Client: My target is thiamine-phosphate synthase from Magnetococcales: MDARAVIRGVYPIIDAGWIARSGFDADPREVAAQMAALGVSVTQLRGKGDGGDFHRFAQPWMAALRAAAPGIRVIVNDRVDIALALQADGVHVGQSDLPVAVARQLMGPGKLVGTSTHTPEEIAAAQADGVDSAGFGPIYAPGAKDDPYPVNQGLHKLRDAVTLAGDLPLTAIGGITLQTLPDIAATGVASAAMISDLWRDDWAGRLAQATRLWAQA

My starting binder is this nanobody: QVQLVESGGGLVQAGGSLRLSCAASGFTISEYSVHWYRQAPGKEREWVAAIFAGGGSTHYADSVKGRFTISRDNAKNTVYLQMNSLKPEDTAVYYCNVWDEASDGPEDQYWGQGTQVTVSA

A model of the two together, with the target as the first chain:
Amino acid sequence: MDARAVIRGVYPIIDAGWIARSGFDADPREVAAQMAALGVSVTQLRGKGDGGDFHRFAQPWMAALRAAAPGIRVIVNDRVDIALALQADGVHVGQSDLPVAVARQLMGPGKLVGTSTHTPEEIAAAQADGVDSAGFGPIYAPGAKDDPYPVNQGLHKLRDAVTLAGDLPLTAIGGITLQTLPDIAATGVASAAMISDLWRDDWAGRLAQATRLWAQA
Amino acid sequence: QVQLVESGGGLVQAGGSLRLSCAASGFTISEYSVHWYRQAPGKEREWVAAIFAGGGSTHYADSVKGRFTISRDNAKNTVYLQMNSLKPEDTAVYYCNVWDEASDGPEDQYWGQGTQVTVSA
């Protein structure tokens, strides 16, 4: 599986916490069908906290994605055990999860293993670990693209990260909205993760606009 | 229920030290980025320090570098700000802020109520 063909464009993250807090109630099959119609290549199932609750949340979403969007690769966040139980296409592990080498061993051949990065040193470590993809962020503080928050990477550091990563596809993450998406795409980053700015009452139009904005950059 | 409780503030003379605590309940603090902000009377809130989720990289504002240290104790689900060589300019209400680095919007972050630090000349 070529990670660069998968990890590209708008990367919707289906987050259990956001869905519960926001009351987002769209039918998962309709969401999956819209993703497929718009040419989305990858999505993530994500849930912090209790693994049993996350597995119960993720099952109907995986079923919907497989039924209505069989061409979309599905990544499970953090939990290698849940990624295996759902027969996901890959896993994304953070610094407090299983090491990349262990996650790769457990996932087996033909699966994607990604990790999170925040600094040039962490990008280099991810390259040395042989990951298929890496997140880079946070780009912006939640809800503010020009916040002078020093751990926010901003566009300048994102451009530098893209250059450093070379062939490793990066996903920009953190504070990305329809308003900021064109600036993100202009950096040459492989993909951009979005959560709450997508999953609102007008989600179908927002997803269409996101993919359109990405294509036009 | 999600709660952040700051403590450790107080009155101290210039050159003194304080340790602030941000204790979390209802979630695992190491899964989130934790930040300290401060706000002096009549001024805008300013960022002070951060510790990232997971691996725990630390970052500091230039005004506190070398004097303040942020750390995390995962067993106690608590983040600390050790403040040394305090100056009157450090006088402010200090806030603990927690957010998911993946977040897109302001509703994905949590704030404590703040703890007052007063540094007398």
């Amino acid at each position: 599986m070529d990670a660069r063909a998968v990890i590209r464009g708008v990367y919707p993250i289906i987050d259990a916490g956001w869905i519960a807090r926001s009351g987002f109630d769209a039918d998962p099959r309709e969401v999956a069908a819209q993703m497929a119609a718009l040419g989305v290549s990858v999505t993530q199932l994500r849930g912090k906290g209790d693994g049993g609750d996350f597995h119960r949340f993720a099952q109907p979403w995986m079923a919907a994605l497989r039924a209505a969007a069989p061409g979309i690769r599905v990544i499970v966040n953090d939990r290698v055990d849940i990624a295996l139980a759902l027969q996901a296409d890959g896993v994304h592990v953070g610094q407090s999860d299983l090491p990349v080498a262990v996650a790769r061993q457990l996932m087996g051949p033909g699966k994607l293993v990604g990790t999170s990065t925040h600094t040039p040193e962490e990008i280099a470590a991810a390259q040395a670990d042989g990951v298929d993809s890496a997140g880079f962020g946070p780009i912006y503080a939640p809800g503010a693209k020009d916040d002078p928050y020093p751990v926010n990477q901003g566009l300048h550091k994102l451009r530098d990260a893209v250059t450093l990563a070379g062939d490793l596809p990066l996903t920009a993450i953190g504070g990305i909205t329809l308003q900021t998406l064109p600036d993100i795409a202009a950096t040459g980053v492989a993909s951009a993760a979005m959560i709450s700015d997508l999953w609102r009452d007008d989600w179908a139009g927002r997803l269409a606009q996101a993919t359109r904005l990405w294509a036009q950059a | 229920q999600v709660q952040l409780v700051e403590s450790g503030g107080g009155l101290v003379q210039a050159g003194g030290s304080l340790r602030l605590s941000c204790a979390a309940s209802g979630f695992t603090i190491s899964e989130y980025s934790v930040h300290w902000y401060r706000q002096a009377p009549g001024k805008e809130r300013e960022w002070v320090a951060a510790i990232f989720a997971g691996g725990g990289s630390t970052h500091y504002a230039d005004s506190v570098k070398g004097r303040f240290t942020i750390s995390r104790d995962n067993a106690k689900n608590t983040v600390y700000l050790q403040m040394n060589s305090l100056k009157p300019e450090d006088t402010a209400v200090y806030y603990c802020n927690v957010w998911d680095e993946a977040s897109d919007g302001p509703e994905d972050q949590y704030w404590g109520q703040g703890t007052q630090v007063t540094v007398s000349a």

Where does it sit?

Consultant: None of these binders has been made or assayed; structures and binding effects alike are predictions. Numbering runs sequentially along each chain, without an antibody scheme.

The binder's CDR3 loop enters a pocket, where Ala102 touches target Ile173, Asp100 pairs with target Arg46, and Ser103 hydrogen-bonds to target Gly175, backbone to backbone. CDR2 lies against target His118 and Val151, and CDR1 against target Lys48.

Client: For the first round, does Tyr32Ser/Ala102Met/Gln109Met make the binder less effective?

Consultant: Yes, it is predicted to be far less effective, so the starting design remains the current lead. There, Tyr32 rests on target Lys48, Ala102 meets target Ile173, and Gln109 grazes target Pro142. The variant cannot be placed reliably, so its contacts offer no explanation.

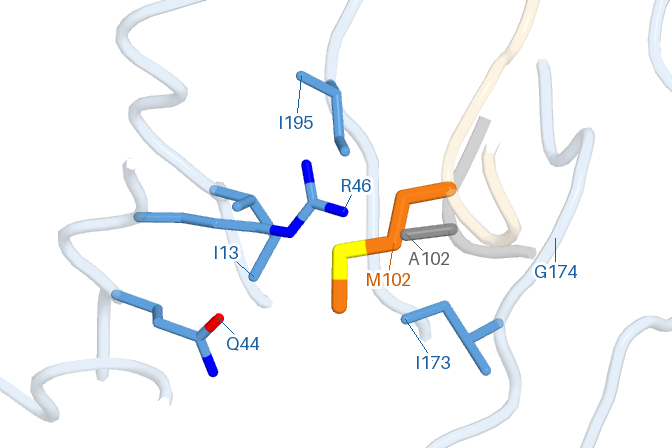
Ala102Met is shown with the old side chain gray, the new one orange, and target residues including Ile13, Arg46 and Ile173 blue. Dashes in these pictures mark polar contacts in a single prediction; the description keeps to bonds found in a majority of the models.

Client: Briefly, what is the expected effect of Phe52Tyr/Ser103Met?

Consultant: It is expected to enhance binding, and both mutations carry forward. In CDR2, Tyr52 keeps a ring against target His118 and adds a hydrogen bond to the backbone of target Val151. Met103 retains the backbone bond to target Gly175 while trading target Pro142 for Asp15 and Ile195. The added hydroxyl, the longer nonpolar side chain, or both may help.

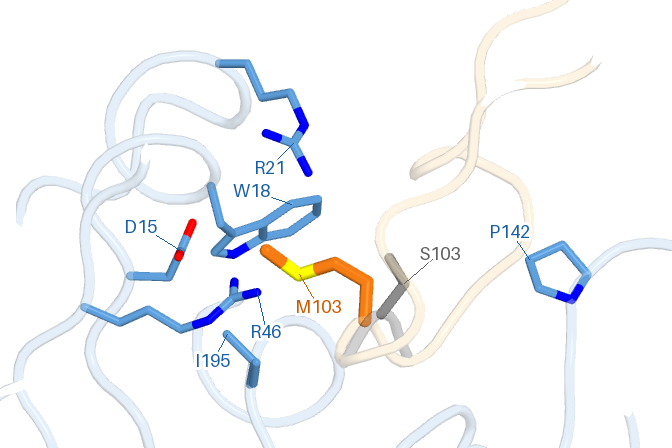
Ser103Met is shown with target Asp15, Trp18, Pro142 and Ile195.

Client: Is Ala102Trp/Gly105Asp likely to harm binding?

Consultant: No, the predictions favor it, and it becomes the current lead. Where Ala102 meets only target Ile173, Trp102 also reaches target Ile13, Gln44, Arg46, His92 and Ala193. Its broad indole plausibly fills vacant space among the target's strands. Asp105 also gains contact with target Trp18, where glycine only skims the target, so the credit cannot be assigned.

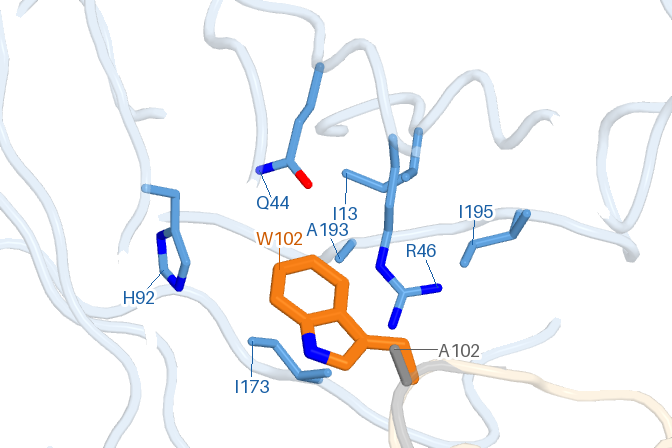
Ala102Trp is shown with target Ile13, Arg46, His92, Ile173 and Ala193.

Client: Evaluate the effect of Asp104Tyr on affinity.

Consultant: Predicted affinity is about the same, so the current lead stands. This CDR3 position gives up hydrogen bonds to target Ser196 and Asp197, and the ring settles against target Ala141 and Pro142. New packing may offset the lost polar bonds.

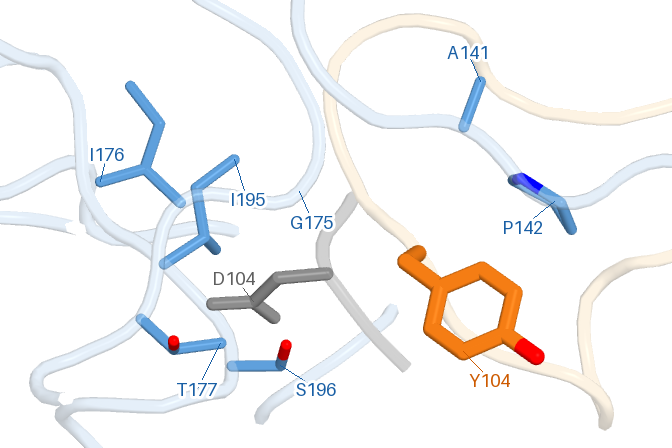
Asp104Tyr is shown with target Ala141, Pro142, Gly175 and Ser196.

Client: Assume Gly54His/Pro106Leu is introduced. Is binding predicted to drop?

Consultant: No, it is predicted to stay level, and neither mutation is kept. In CDR2, His54 only brushes target Gln95 and Ser96, as glycine does. In CDR3, Leu106 keeps proline's contact with target Pro142 and exchanges target Gly143 for Tyr140 and Ala141, apparently without net benefit.

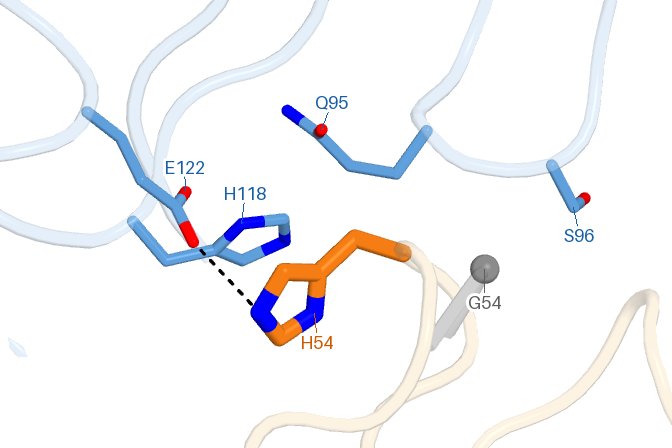
Gly54His is shown with target Gln95 and Ser96.

Client: Does Glu31Lys/Met103Pro make the binder less effective?

Consultant: Yes, far less effective in the predictions, and it is dropped. In CDR1, Lys31 leaves target Lys48 for salt bridges with target Asp78 and Asp97. Pro103 keeps the bond to target Gly175 but moves from target Trp18 and Ile195 to Pro138 and Pro142. The binder shifts, and its Trp99 and Glu101 lose target Pro138. Attractive new charge pairs seemingly cannot repay that disruption.

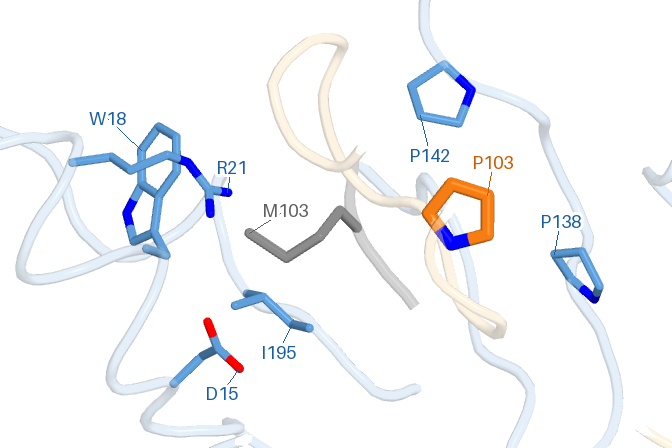
Met103Pro is shown with target Trp18, Pro138, Pro142 and Ile195.

Client: For my report, what should I expect from Asp104Glu/Pro106Ala?

Consultant: Essentially no effect on binding is expected, so the current lead stays. Glu104 still hydrogen-bonds to target Ser196 and adds bonds to the backbone of target Gly143 and Ile195. Ala106 largely loses proline's packing against target Pro142 and Gly143. These changes may cancel, or neither may matter much.

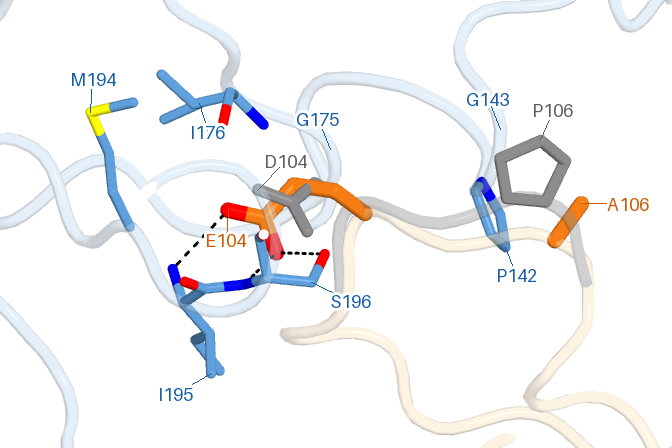
Asp104Glu/Pro106Ala is shown with target Pro142, Gly143, Ile195 and Ser196.

Client: Is Trp102Tyr/Pro106Met likely to be harmful?

Consultant: Yes, it is predicted to harm binding and is set aside. Tyr102 retains target Arg46 and Ile173 and hydrogen-bonds to target Ser116, but loses target Ile13, Gln44, His92 and Ala193. The smaller ring probably underfills the pocket, though Met106 also loses target Gly143.

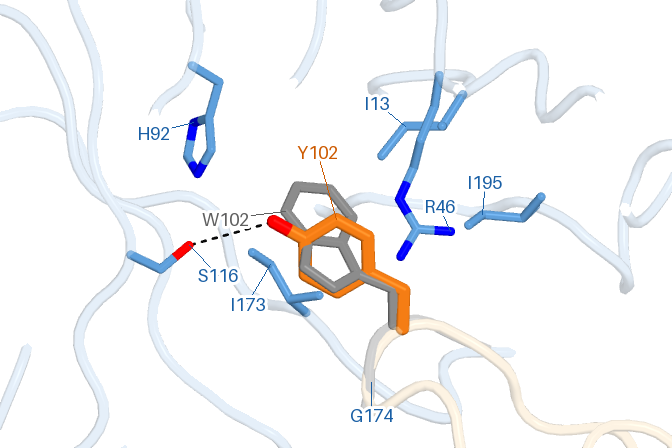
Trp102Tyr is shown with target Ile13, Arg46, His92, Ser116 and Ile173.

Client: How does Tyr52Ala/Gln109Lys affect affinity?

Consultant: Computed affinity decreases, so neither is kept. Tyr52 lies against target His118, Pro138 and Val151, with hydrogen bonds to target Val151 and Gln153. Alanine scarcely reaches even the histidine, and the binder shifts. Lys109 loses only a glancing contact with target Pro142, making the missing ring the likelier cause, though this round does not isolate it.

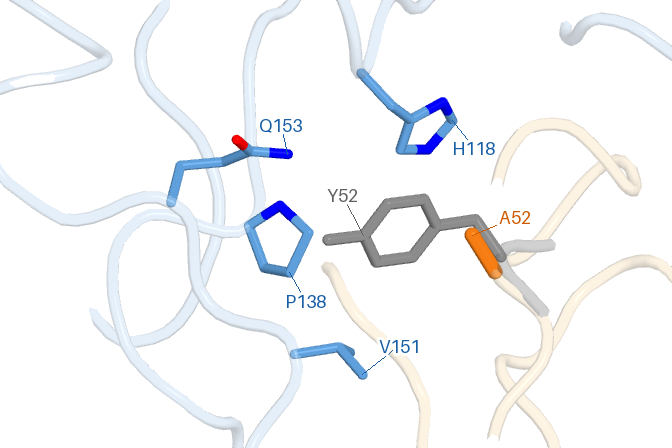
Tyr52Ala is shown with target His118, Pro138, Val151 and Gln153.

Client: With Tyr32Pro/Asp100Asn/Asp105Tyr, is binding predicted to drop?

Consultant: Yes, it is predicted to drop sharply, and the current lead holds. No dependable binding geometry emerges. Proline removes the ring resting on target Lys48, asparagine lacks the charge that pairs with target Arg46, and tyrosine adds bulk beside target Trp18. Any of these could contribute.

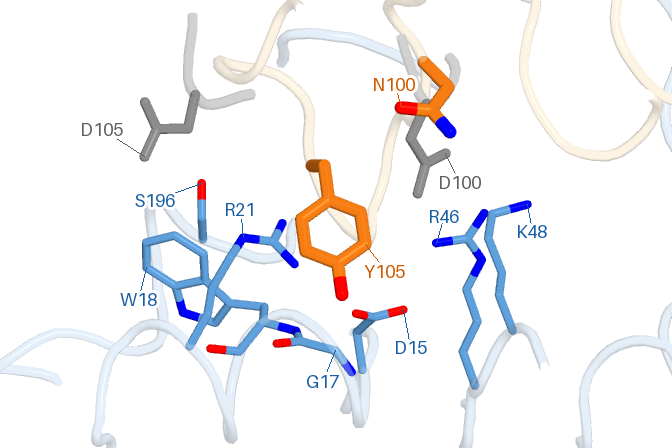
Asp100Asn/Asp105Tyr is shown with target Trp18, Arg46 and Lys48, the variant overlaid on the earlier design's pose.

Client: Does Gly56Asn/Asp104Ala/Asp108Met make the binder less effective?

Consultant: No, it is predicted to be more effective, and all three join the current lead. In CDR3, Met108 replaces a salt bridge to target Arg21 with packing against that arginine and target Trp18. Ala104 exchanges hydrogen bonds for contact with target Pro142 and Gly174. Exposed polar bonds compete with water, so nonpolar packing may be worth more here. Asn56 in CDR2 makes no lasting contact, but no single mutation can be credited.

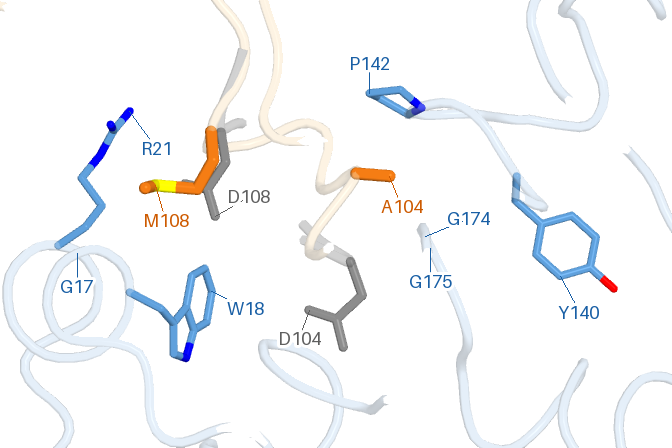
Asp104Ala/Asp108Met is shown with target Trp18, Arg21, Pro142 and Gly174, the old binder overlaid on the new pose.

Client: In short, what is the expected effect of Asp105Glu?

Consultant: It is expected to diminish binding, so Asp105 stays. Both acids hydrogen-bond to target Ser196 and pair with target Arg200, and glutamate adds target Trp18. However, binder Trp102 trades target Ile13 and Ala193 for Gln44 and Ile195, and loses its backbone bond to target Gly174. The extra methylene may alter how the loop sits.

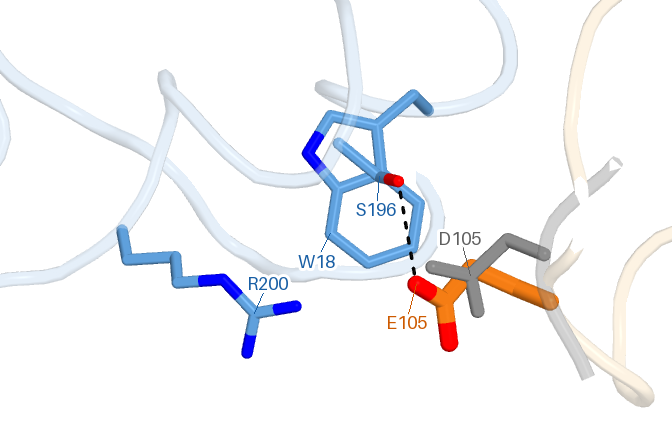
Asp105Glu is shown with target Trp18, Ser196 and Arg200.

Client: Is Tyr52Thr likely to harm binding?

Consultant: Yes, harm is predicted, and tyrosine is retained. Threonine touches target Val151 instead of His118 and Pro138. The binder shifts, its Trp99 leaves target Pro138, and its Glu101 loses a hydrogen bond to target His118. This lone mutation, like the alanine variant, suggests that the ring steadies neighboring contacts.

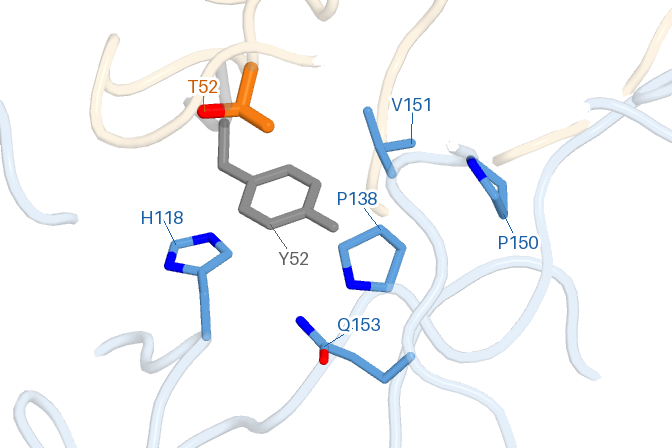
Tyr52Thr is shown with target His118, Pro138 and Val151.

Client: Evaluate Pro106Ser/Gln109Ser for affinity.

Consultant: Predicted affinity decreases, leaving the current lead unchanged. Both original CDR3 residues lean on target Pro142, and neither serine holds a stable contact. Since variants with leucine or alanine at 106 are tolerated, the cost may come from losing Gln109, or both contacts together.

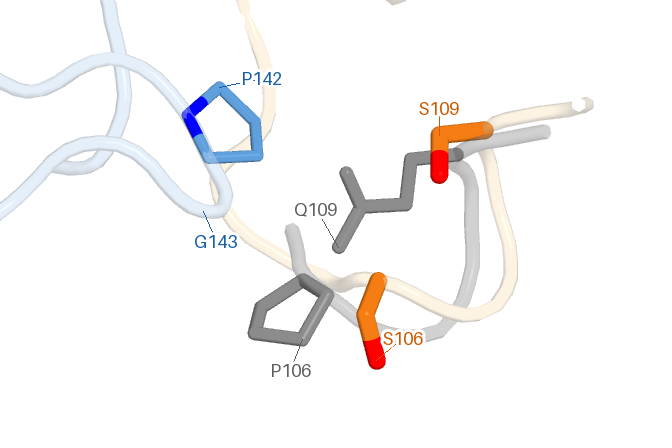
Pro106Ser/Gln109Ser is shown with target Pro142 and Gly143.

Client: Suppose Ser57Ala/Glu101Arg/Asp105Arg is introduced. Is binding predicted to fall?

Consultant: Yes, it is predicted to fall steeply, and the variant is discarded. It has no reliable placement. In the current lead, Glu101 hydrogen-bonds to target His118 and Asp105 pairs with target Arg200, while Ser57 hardly engages the target. Reversing both charges near basic target residues is a plausible cause.

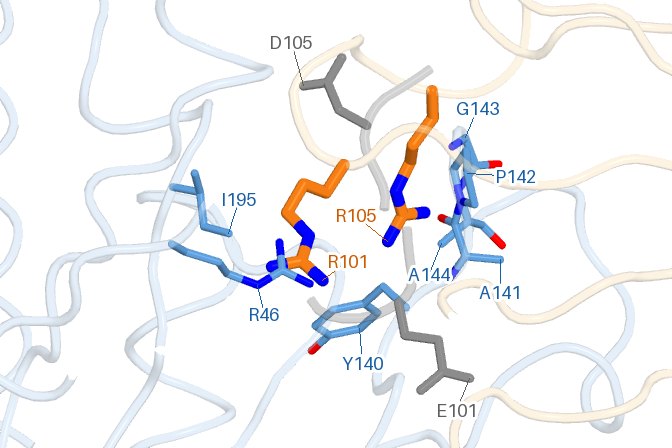
Glu101Arg/Asp105Arg is shown with target Arg46, Pro142 and Ile195, the variant overlaid on the earlier design's pose.

Client: Does Trp102Ser/Met108Tyr/Tyr110Lys make the binder less effective?

Consultant: Yes, predicted binding is much weaker, and none is kept. Ser102 hydrogen-bonds to target Arg46 but loses target Ile13, His92 and Ala193, and the loop's backbone bonds to target Gly174 and Gly175 disappear. Tyr108 loses target Trp18, and Lys110 a faint contact with target Arg21. Emptying the pocket probably matters, though the effects are entangled.

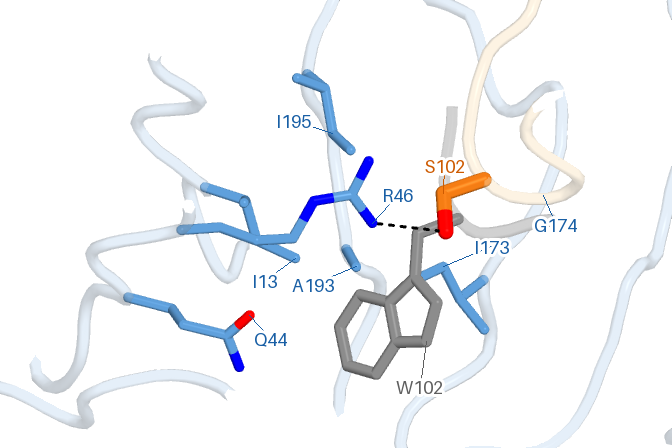
Trp102Ser is shown with target Ile13, Arg46, Ile173, Gly174 and Ala193.

Client: What effect on binding is expected from Ser57Val?

Consultant: It is expected to enhance binding and becomes the current lead. In CDR2, serine only skims target His118, Thr119 and Glu122, whereas branched valine nestles against the latter two, probably fitting more closely. Hydrogen bonds also appear from binder framework Tyr37 to target Asp147, and from binder Tyr52 to the backbone of target Pro150.

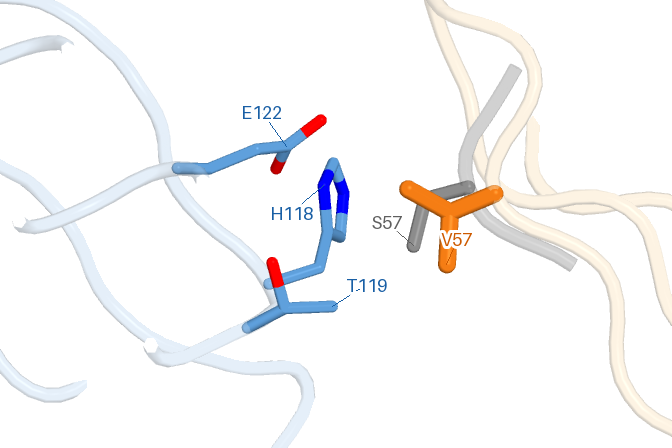
Ser57Val is shown with target His118, Thr119 and Glu122.

Client: Which design is best overall?

Consultant: The one carrying Phe52Tyr/Gly56Asn/Ser57Val/Ala102Trp/Ser103Met/Asp104Ala/Gly105Asp/Asp108Met. It is predicted to bind far better than the start, with a confidently modelled interface. Its sequence is: QVQLVESGGGLVQAGGSLRLSCAASGFTISEYSVHWYRQAPGKEREWVAAIYAGGNVTHYADSVKGRFTISRDNAKNTVYLQMNSLKPEDTAVYYCNVWDEWMADPEMQYWGQGTQVTVSA

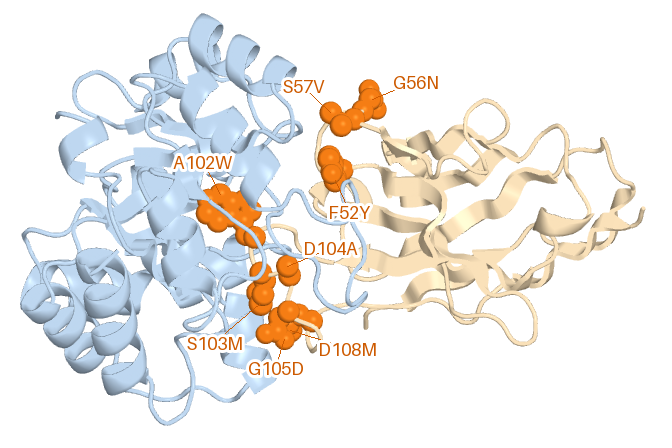
The final complex is shown with the target pale blue, the binder pale orange, and side chains that differ from the start as orange spheres.

Client: What does this target want from a binder?

Consultant: The predictions favor a CDR3 that fills the pocket, with tryptophan at 102 and backbone bonds to target Gly174 and Gly175. The favored design has methionines at 103 and 108 around target Trp18, although those residues and the tryptophan each arrive alongside other mutations. Single mutations support a ring at binder 52 against target His118 and Pro138, valine over serine at binder 57, and aspartate over glutamate at binder 105, beside target Arg200. Binder position 104 accepts varied side chains.

The predictions disfavor shrinking binder residues 52 or 102, even when a smaller residue at 102 gains a hydrogen bond. Less certainly, because the mutations come in groups, they argue against proline at 103, replacing Tyr32 or Gln109, and removing the binder's negative charges at 100, 101 and 105.